Substitutions in a minibinder against a Eubacterium Mut7-C ubiquitin domain protein

The target is a ubiquitin Mut7-C domain-containing protein from Eubacterium, or possibly one domain of it, with this sequence: MNKEDDMHVSIYPRGSLEKYFGFEKETALEVPEDLTVEALFKVIGFEWESCTSFGFAAVNGKRVCINSPLKAGDVVKIYPRISGG

The binder starts as a helical protein of 67 residues: DMYRRIVRSVAERLFVAFLDYSLDNRGKMSAARYRYNMRELGRIQKLGETDSEAALKRILRLMAENQ

Co-folded model of the target and the binder:
Amino acid sequence: MNKEDDMHVSIYPRGSLEKYFGFEKETALEVPEDLTVEALFKVIGFEWESCTSFGFAAVNGKRVCINSPLKAGDVVKIYPRISGG
Amino acid sequence: DMYRRIVRSVAERLFVAFLDYSLDNRGKMSAARYRYNMRELGRIQKLGETDSEAALKRILRLMAENQ
Repeated sequence: MNKEDDMHVSIYPRGSLEKYFGFEKETALEVPEDLTVEALFKVIGFEWESCTSFGFAAVNGKRVCINSPLKAGDVVKIYPRISGG
Repeated sequence: DMYRRIVRSVAERLFVAFLDYSLDNRGKMSAARYRYNMRELGRIQKLGETDSEAALKRILRLMAENQ
């Protein structure tokens, strides 16, 4: 098996989530291939289901589901809930 | 059906882009403008759940208001 099958993805918390994670910019990670958004969250210890300020994730400017697959070079932006109404 | 997919895709991309714009420029706009942008983005997100064409029109208007 090829140990160089890891890929680079990045996570980028936005808005109020910057305080939750303790950083304000894109942070690169080496992760296994075929990782989903959900699996990435587990790797970094983000408990999205209990995070009341979590709104949605987006990749390449498009909103994604937590079971969406990731590709090398993807930037996963994490946005807070938007209270518009 | 292809038309509706395109409209939804464009609306979602513009929504995320303008949200990023507002977040990135929070320190460069008045508190009132920032709050207005966030309220409108919330309304656009909800509208987009049922009417992508209306959401697209509204995000374009919001972007034009912030030029």

The site spans target strands and loops, where hydrophobic Phe56, Tyr79 and Ile82 lie alongside basic Arg14, Lys62, Arg63 and Lys77. Helix 1 of the starting binder covers the hydrophobic patch with Phe15, Val16 and Leu19.

All structures and binding effects here are computational predictions, with no experimental measurement behind them. Each candidate carries binder substitutions and is compared with its parent, the best design so far.

1. p.Arg58Glu leaves predicted binding about the same, and the parent stays. This helix 3 position makes no steady contact with the target with either charge, which may explain why the reversal is tolerated.

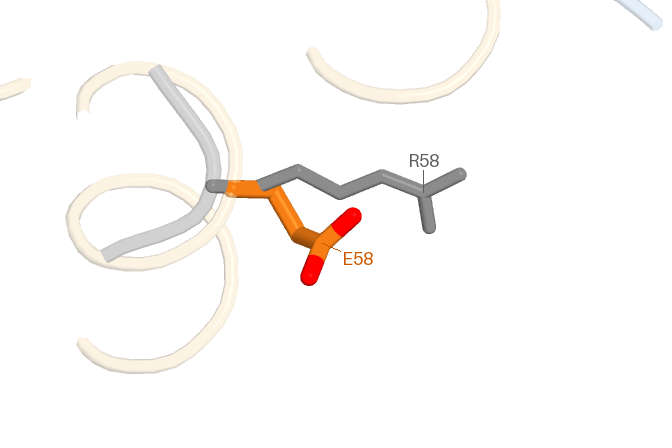
Close-up of p.Arg58Glu, with the old side chain gray and the new one orange; target residues, blue in close-ups, are too distant to appear. Only one of the repeated predictions is pictured each time, with dashes for its possible hydrogen bonds; only those that persist from model to model count as bonds in the text.

2. p.Val16Phe + p.Leu19Met + p.Asp20Gln is predicted to weaken binding greatly. In the parent, Val16 and Leu19 cover the hydrophobic patch, while Asp20 forms salt bridges with target Arg14 and Lys77. The candidate has no reliable placement. Added bulk or lost charge could be responsible, but their effects cannot be separated.

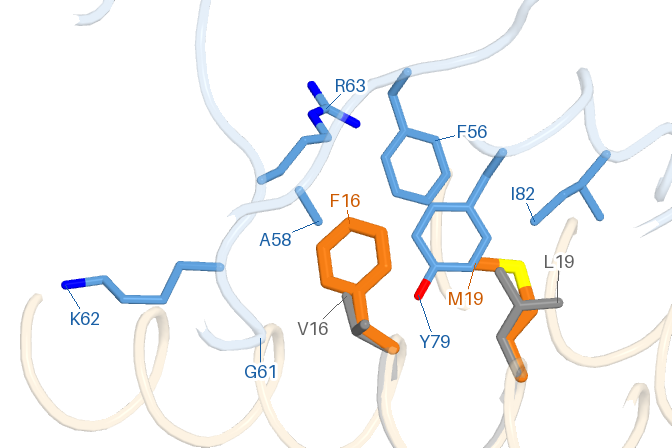
p.Leu19Met and p.Val16Phe overlaid on the parent's pose, near target Phe56, Tyr79 and Ile82.

3. p.Arg13Gln performs much like the parent in silico and is not kept. On helix 1, Arg13 hydrogen-bonds to the backbone of target Asn60, whereas glutamine only grazes target Gly61. That hydrogen bond appears dispensable.

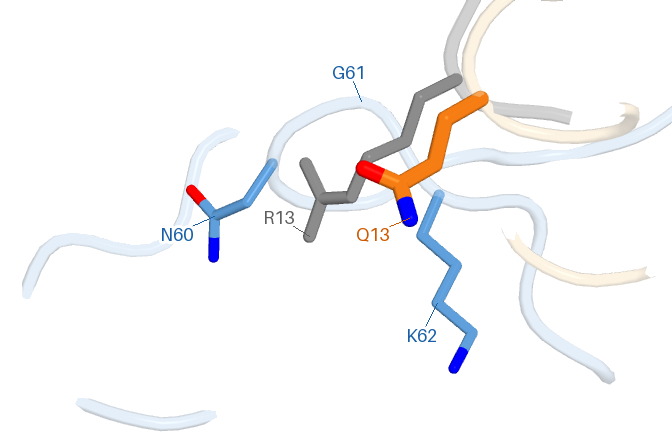
p.Arg13Gln beside target Asn60, Gly61 and Lys62.

4. p.Glu12Asp + p.Leu41Phe + p.Arg43Leu underperforms by a wide margin in silico. Glu12 on helix 1 and Leu41 and Arg43 on helix 2 lightly touch target Gly61, Ile82 and Gly84, respectively. Their replacements hold no steady contact, and the binder sits differently. Losing such faint contacts does not readily explain the drop.

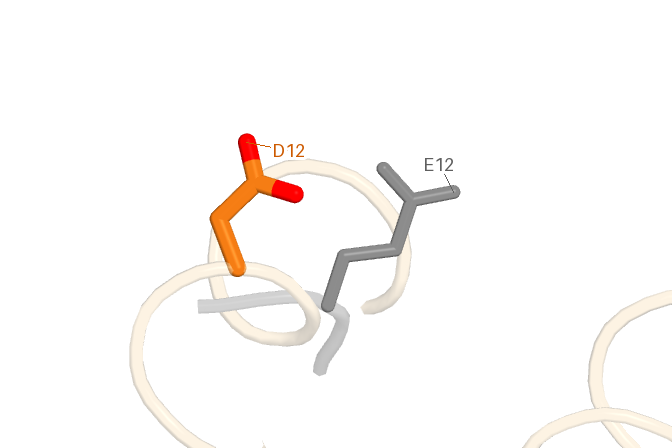
p.Glu12Asp with the parent overlaid on the new pose and no target residue close enough to draw.

5. p.Glu12Gln + p.Val16Pro + p.Ala64Lys is predicted to strengthen binding, and all three pass into the new parent. Gln12 rests against target Lys62 and makes a backbone-to-backbone hydrogen bond with target Arg63. Pro16 meets target Phe56 and Tyr79, where valine met Gly61 and Tyr79, while position 64 on helix 3 stays out of steady contact. Binder Leu41 and Gln45 gain packing against target Ile82 and Arg63, and binder Leu23 leaves target Tyr79. Proline cannot donate the usual helical hydrogen bond, so it may free the carbonyl of residue 12 for the target, although no substitution is isolated here.

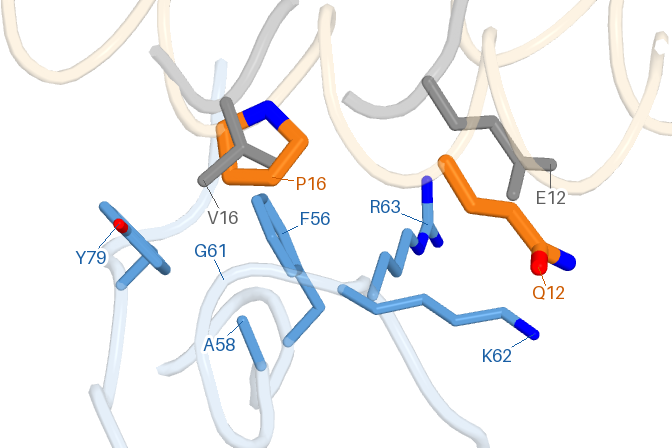
p.Val16Pro and p.Glu12Gln among target Phe56, Lys62, Arg63 and Tyr79.

6. p.Gly42Asp is predicted to destabilize the complex severely. Gly42 on helix 2 just brushes target Ile82, and with aspartate no dependable pose emerges. A charged side chain probably fits poorly so near a hydrophobic residue.

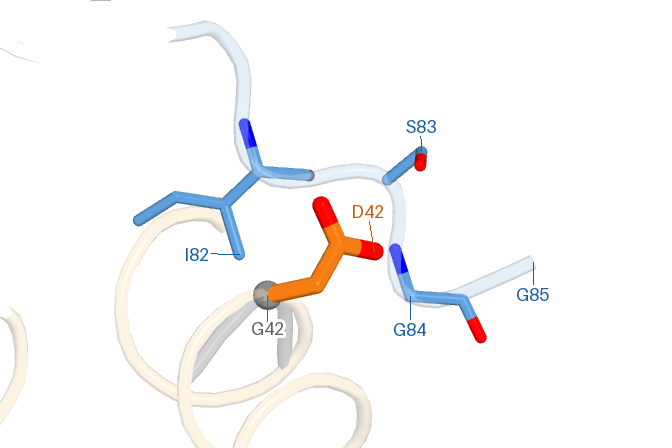
p.Gly42Asp overlaid on the parent's pose, beside target Ile82 through Gly85.

7. With p.Asp24Glu, the candidate underperforms in silico. Either acid at this helix 1 position forms a salt bridge with target Arg14, so the contacts do not explain the loss. The longer side chain may cost more to hold still.

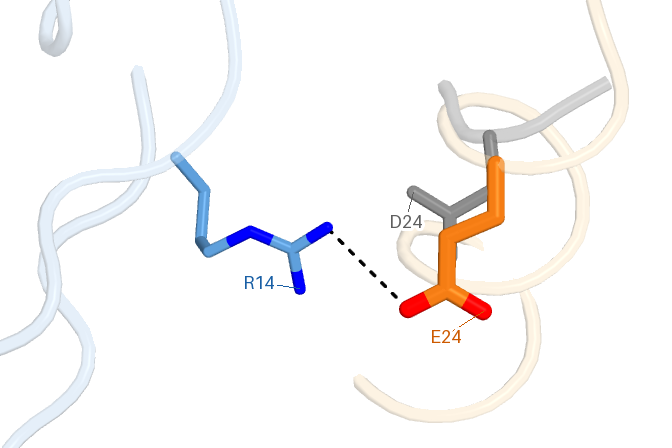
p.Asp24Glu next to target Arg14.

8. p.Gln12Asp + p.Pro16Lys + p.Met38Trp is predicted to weaken binding sharply. The parent's Gln12 engages target Lys62 and Arg63, its Pro16 lies on the aromatic rings, and its Met38, on helix 2, skims target Ile82 and Gly84. The candidate cannot be placed with confidence. Lysine's charge over the rings is one possible cause, and tryptophan's bulk another.

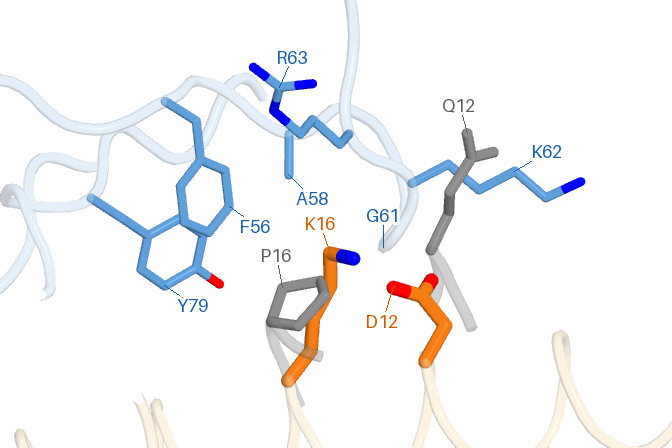
p.Pro16Lys and p.Gln12Asp with target Phe56, Lys62, Arg63 and Tyr79.

9. p.Phe15Arg heavily underperforms the parent in silico. Phe15 nestles against target Phe56 and Ile82, while the arginine version finds no convincing pose. These nonpolar partners likely offer too little compensation for stripping water from a charge.

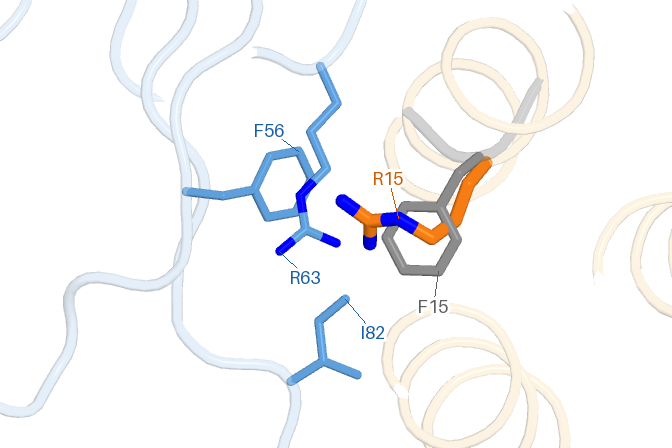
p.Phe15Arg overlaid on the parent's pose, near target Phe56, Arg63 and Ile82.

10. p.Arg13Met + p.Met38Ile + p.Leu41Met makes little difference to predicted binding and is not carried forward. Met13 keeps the packing against target Lys62 but loses the hydrogen bond to target Asn60. Position 38 remains marginal, and Met41 loosens its contact with target Ile82. New hydrogen bonds from binder Ser9 and Gln45 to target Lys62 and Arg63 may offset any losses.

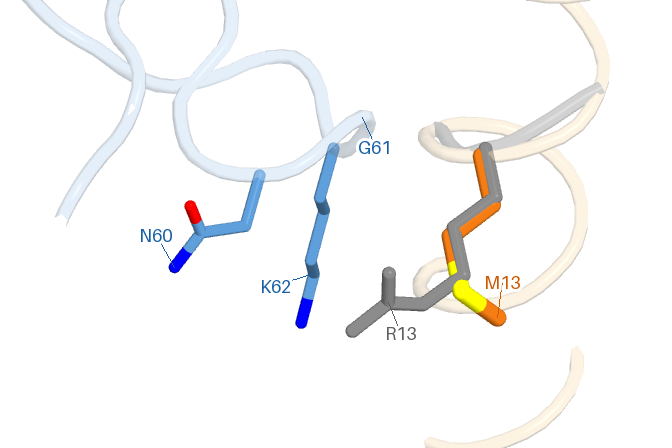
p.Arg13Met beside target Asn60, Gly61 and Lys62.

11. p.Phe15Ala is predicted to destabilize the complex. Alanine loses the ring's contacts with target Phe56 and Ile82. Binder Gln45 moves its packing from target Arg63 to Phe56 and hydrogen-bonds to Arg63, apparently without making up the difference. Emptying this spot seems less costly than putting arginine in it.

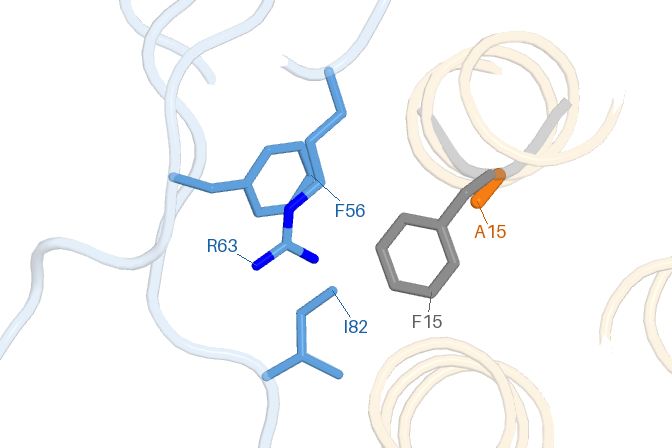
p.Phe15Ala facing target Phe56, Arg63 and Ile82.

12. p.Ser9Tyr + p.Leu23Trp + p.Gln45Tyr is predicted to weaken binding drastically. On helix 1, Tyr9 loses serine's light touch on target Lys62, and Trp23 keeps target Gly15 but trades Arg14 for packing and a hydrogen bond with Glu18. On helix 2, Tyr45 adds target Phe56, while Leu41 loses its packing against target Ile82. The larger rings may together disturb the fit despite their new contacts.

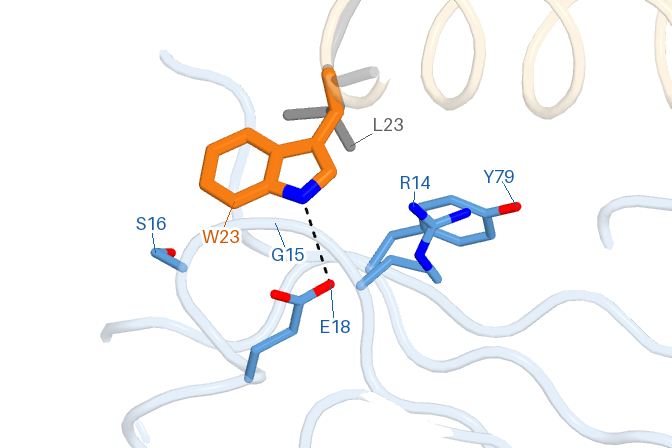
p.Leu23Trp near target Arg14, Gly15 and Glu18.

13. p.Leu19Met roughly matches the parent in silico, so leucine stays. Methionine retains target Tyr79 and Ile82 and exchanges Phe56 for Pro80, while binder Pro16 and Gln45 gain interactions with target Arg63. A similarly sized hydrophobic side chain seems sufficient, which points to the other substitutions as the trouble in candidate 2.

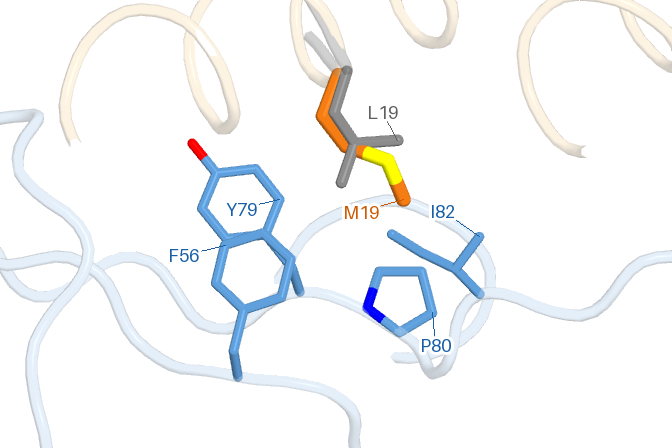
p.Leu19Met among target Phe56, Tyr79, Pro80 and Ile82.

14. p.Ile59Leu outperforms the parent in silico and is carried forward. Neither residue at this helix 3 position steadily touches the target, so contacts offer no explanation. Leucine favors helices more than isoleucine does and might support the binder's fold.

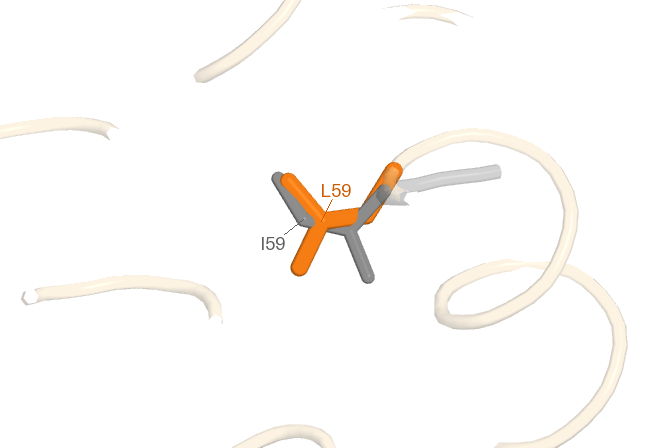
p.Ile59Leu, with no target residue near enough to draw.

15. p.Gln12Asp is predicted to stabilize the complex, and this candidate becomes the parent. Aspartate preserves the packing against target Lys62 and Arg63 and the backbone hydrogen bond, and adds a salt bridge to Arg63. Binder Phe15 and Pro16 now also lie against that arginine. Charge pairing plausibly explains the gain. Asp12 also appears in candidates 4 and 8, so their losses probably reflect the substitutions or background accompanying it.

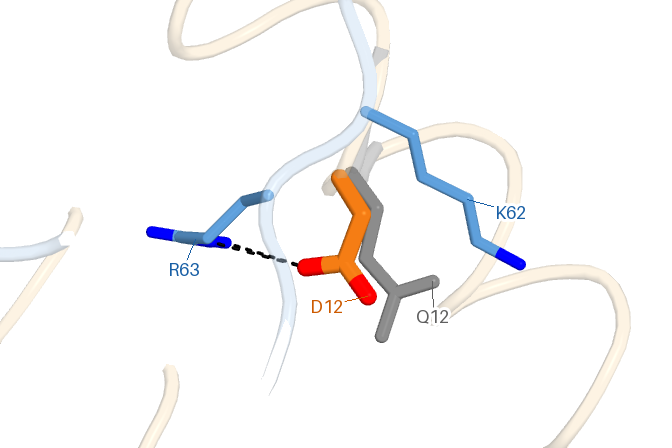
p.Gln12Asp beside target Lys62 and Arg63.

16. p.Phe15Leu is predicted to weaken binding. Leucine still reaches target Phe56 and Arg63 but no longer Ile82. Hydrophobicity alone appears insufficient without the ring's span.

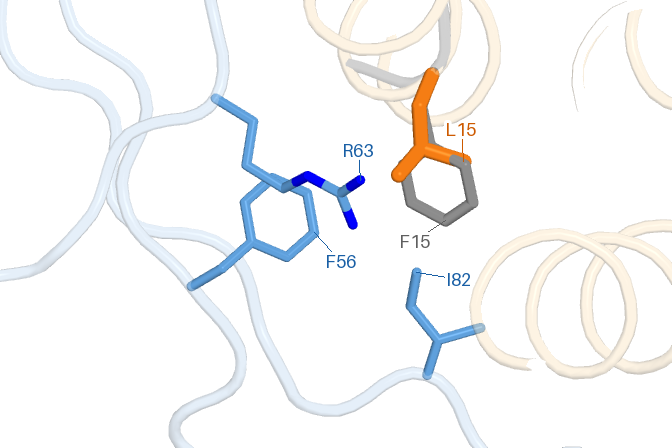
p.Phe15Leu with target Phe56, Arg63 and Ile82.

17. p.Pro16Arg + p.Asp20Trp + p.Met38Lys greatly underperforms in silico. It removes Pro16 from target Phe56, Arg63 and Tyr79, eliminates the salt bridges of Asp20, and alters the marginal position 38. No trustworthy pose results. Making the binder more positive against a basic site is a likely contributor, as is crowding.

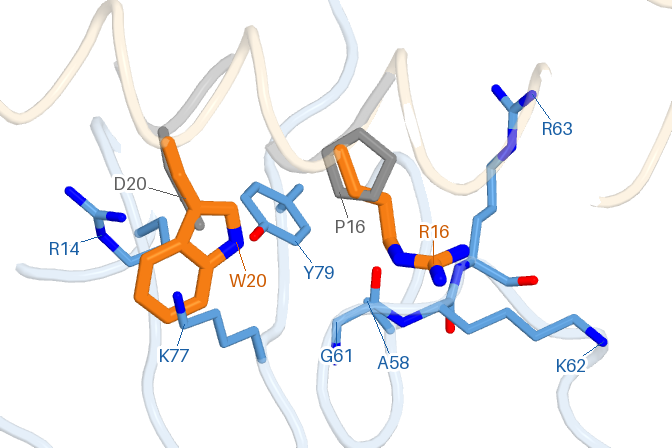
p.Asp20Trp and p.Pro16Arg overlaid on the parent's pose, near target Arg14, Arg63, Lys77 and Tyr79.

18. p.Asp20Glu is predicted to destabilize the complex. Glutamate keeps the salt bridges to target Arg14 and Lys77 and the hydrogen bond to target Tyr79, against which binder Leu23 now also packs. The contacts do not account for the decline. As at position 24, the shorter acid may pair with less strain.

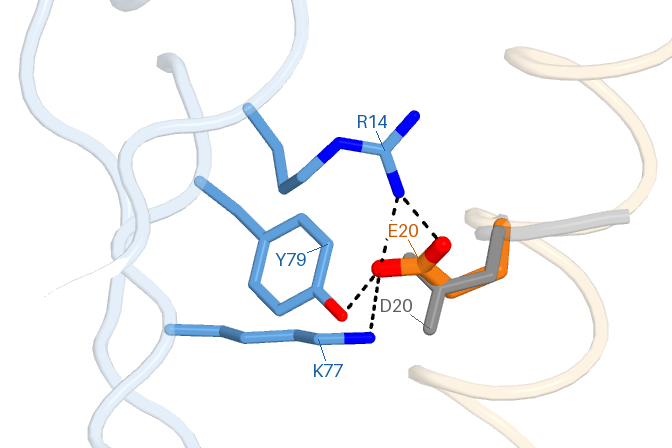
p.Asp20Glu among target Arg14, Lys77 and Tyr79.

Candidate 15 is the best overall and far outperforms the starting design in silico. It carries p.Glu12Asp + p.Val16Pro + p.Ile59Leu + p.Ala64Lys relative to the start: DMYRRIVRSVADRLFPAFLDYSLDNRGKMSAARYRYNMRELGRIQKLGETDSEAALKRLLRLMKENQ

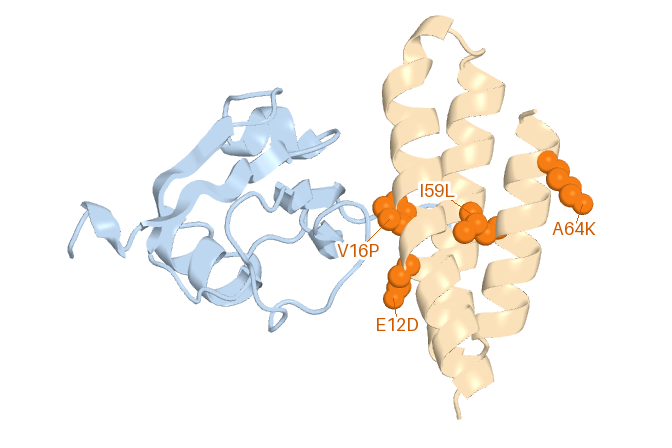
The final complex, with the target pale blue, the binder pale orange and side chains that differ from the start as orange spheres.

The predictions favor a binder whose helix 1 carries the interface, with a hydrophobic center flanked by short acids. Binder Phe15, Pro16 and Leu19 cover target Phe56, Tyr79 and Ile82. Phenylalanine is the best residue tried at 15, position 19 accepts leucine or methionine, and proline at 16 is supported only as part of a combination. Aspartate is favored at binder position 12 for target Arg63, at 20 for target Arg14, Lys77 and Tyr79, and at 24 for target Arg14. Binder Leu23 and Leu41 add packing, position 13 tolerates change, and leucine is preferred at 59, outside the interface.

The predictions disfavor shrinking or charging binder position 15, lengthening the acids at 20 and 24, and replacing Gly42 with aspartate. Combinations that put bulky or basic residues at 16, or several large rings around the edge of the interface, also fare poorly, though the blame cannot be assigned to any one substitution.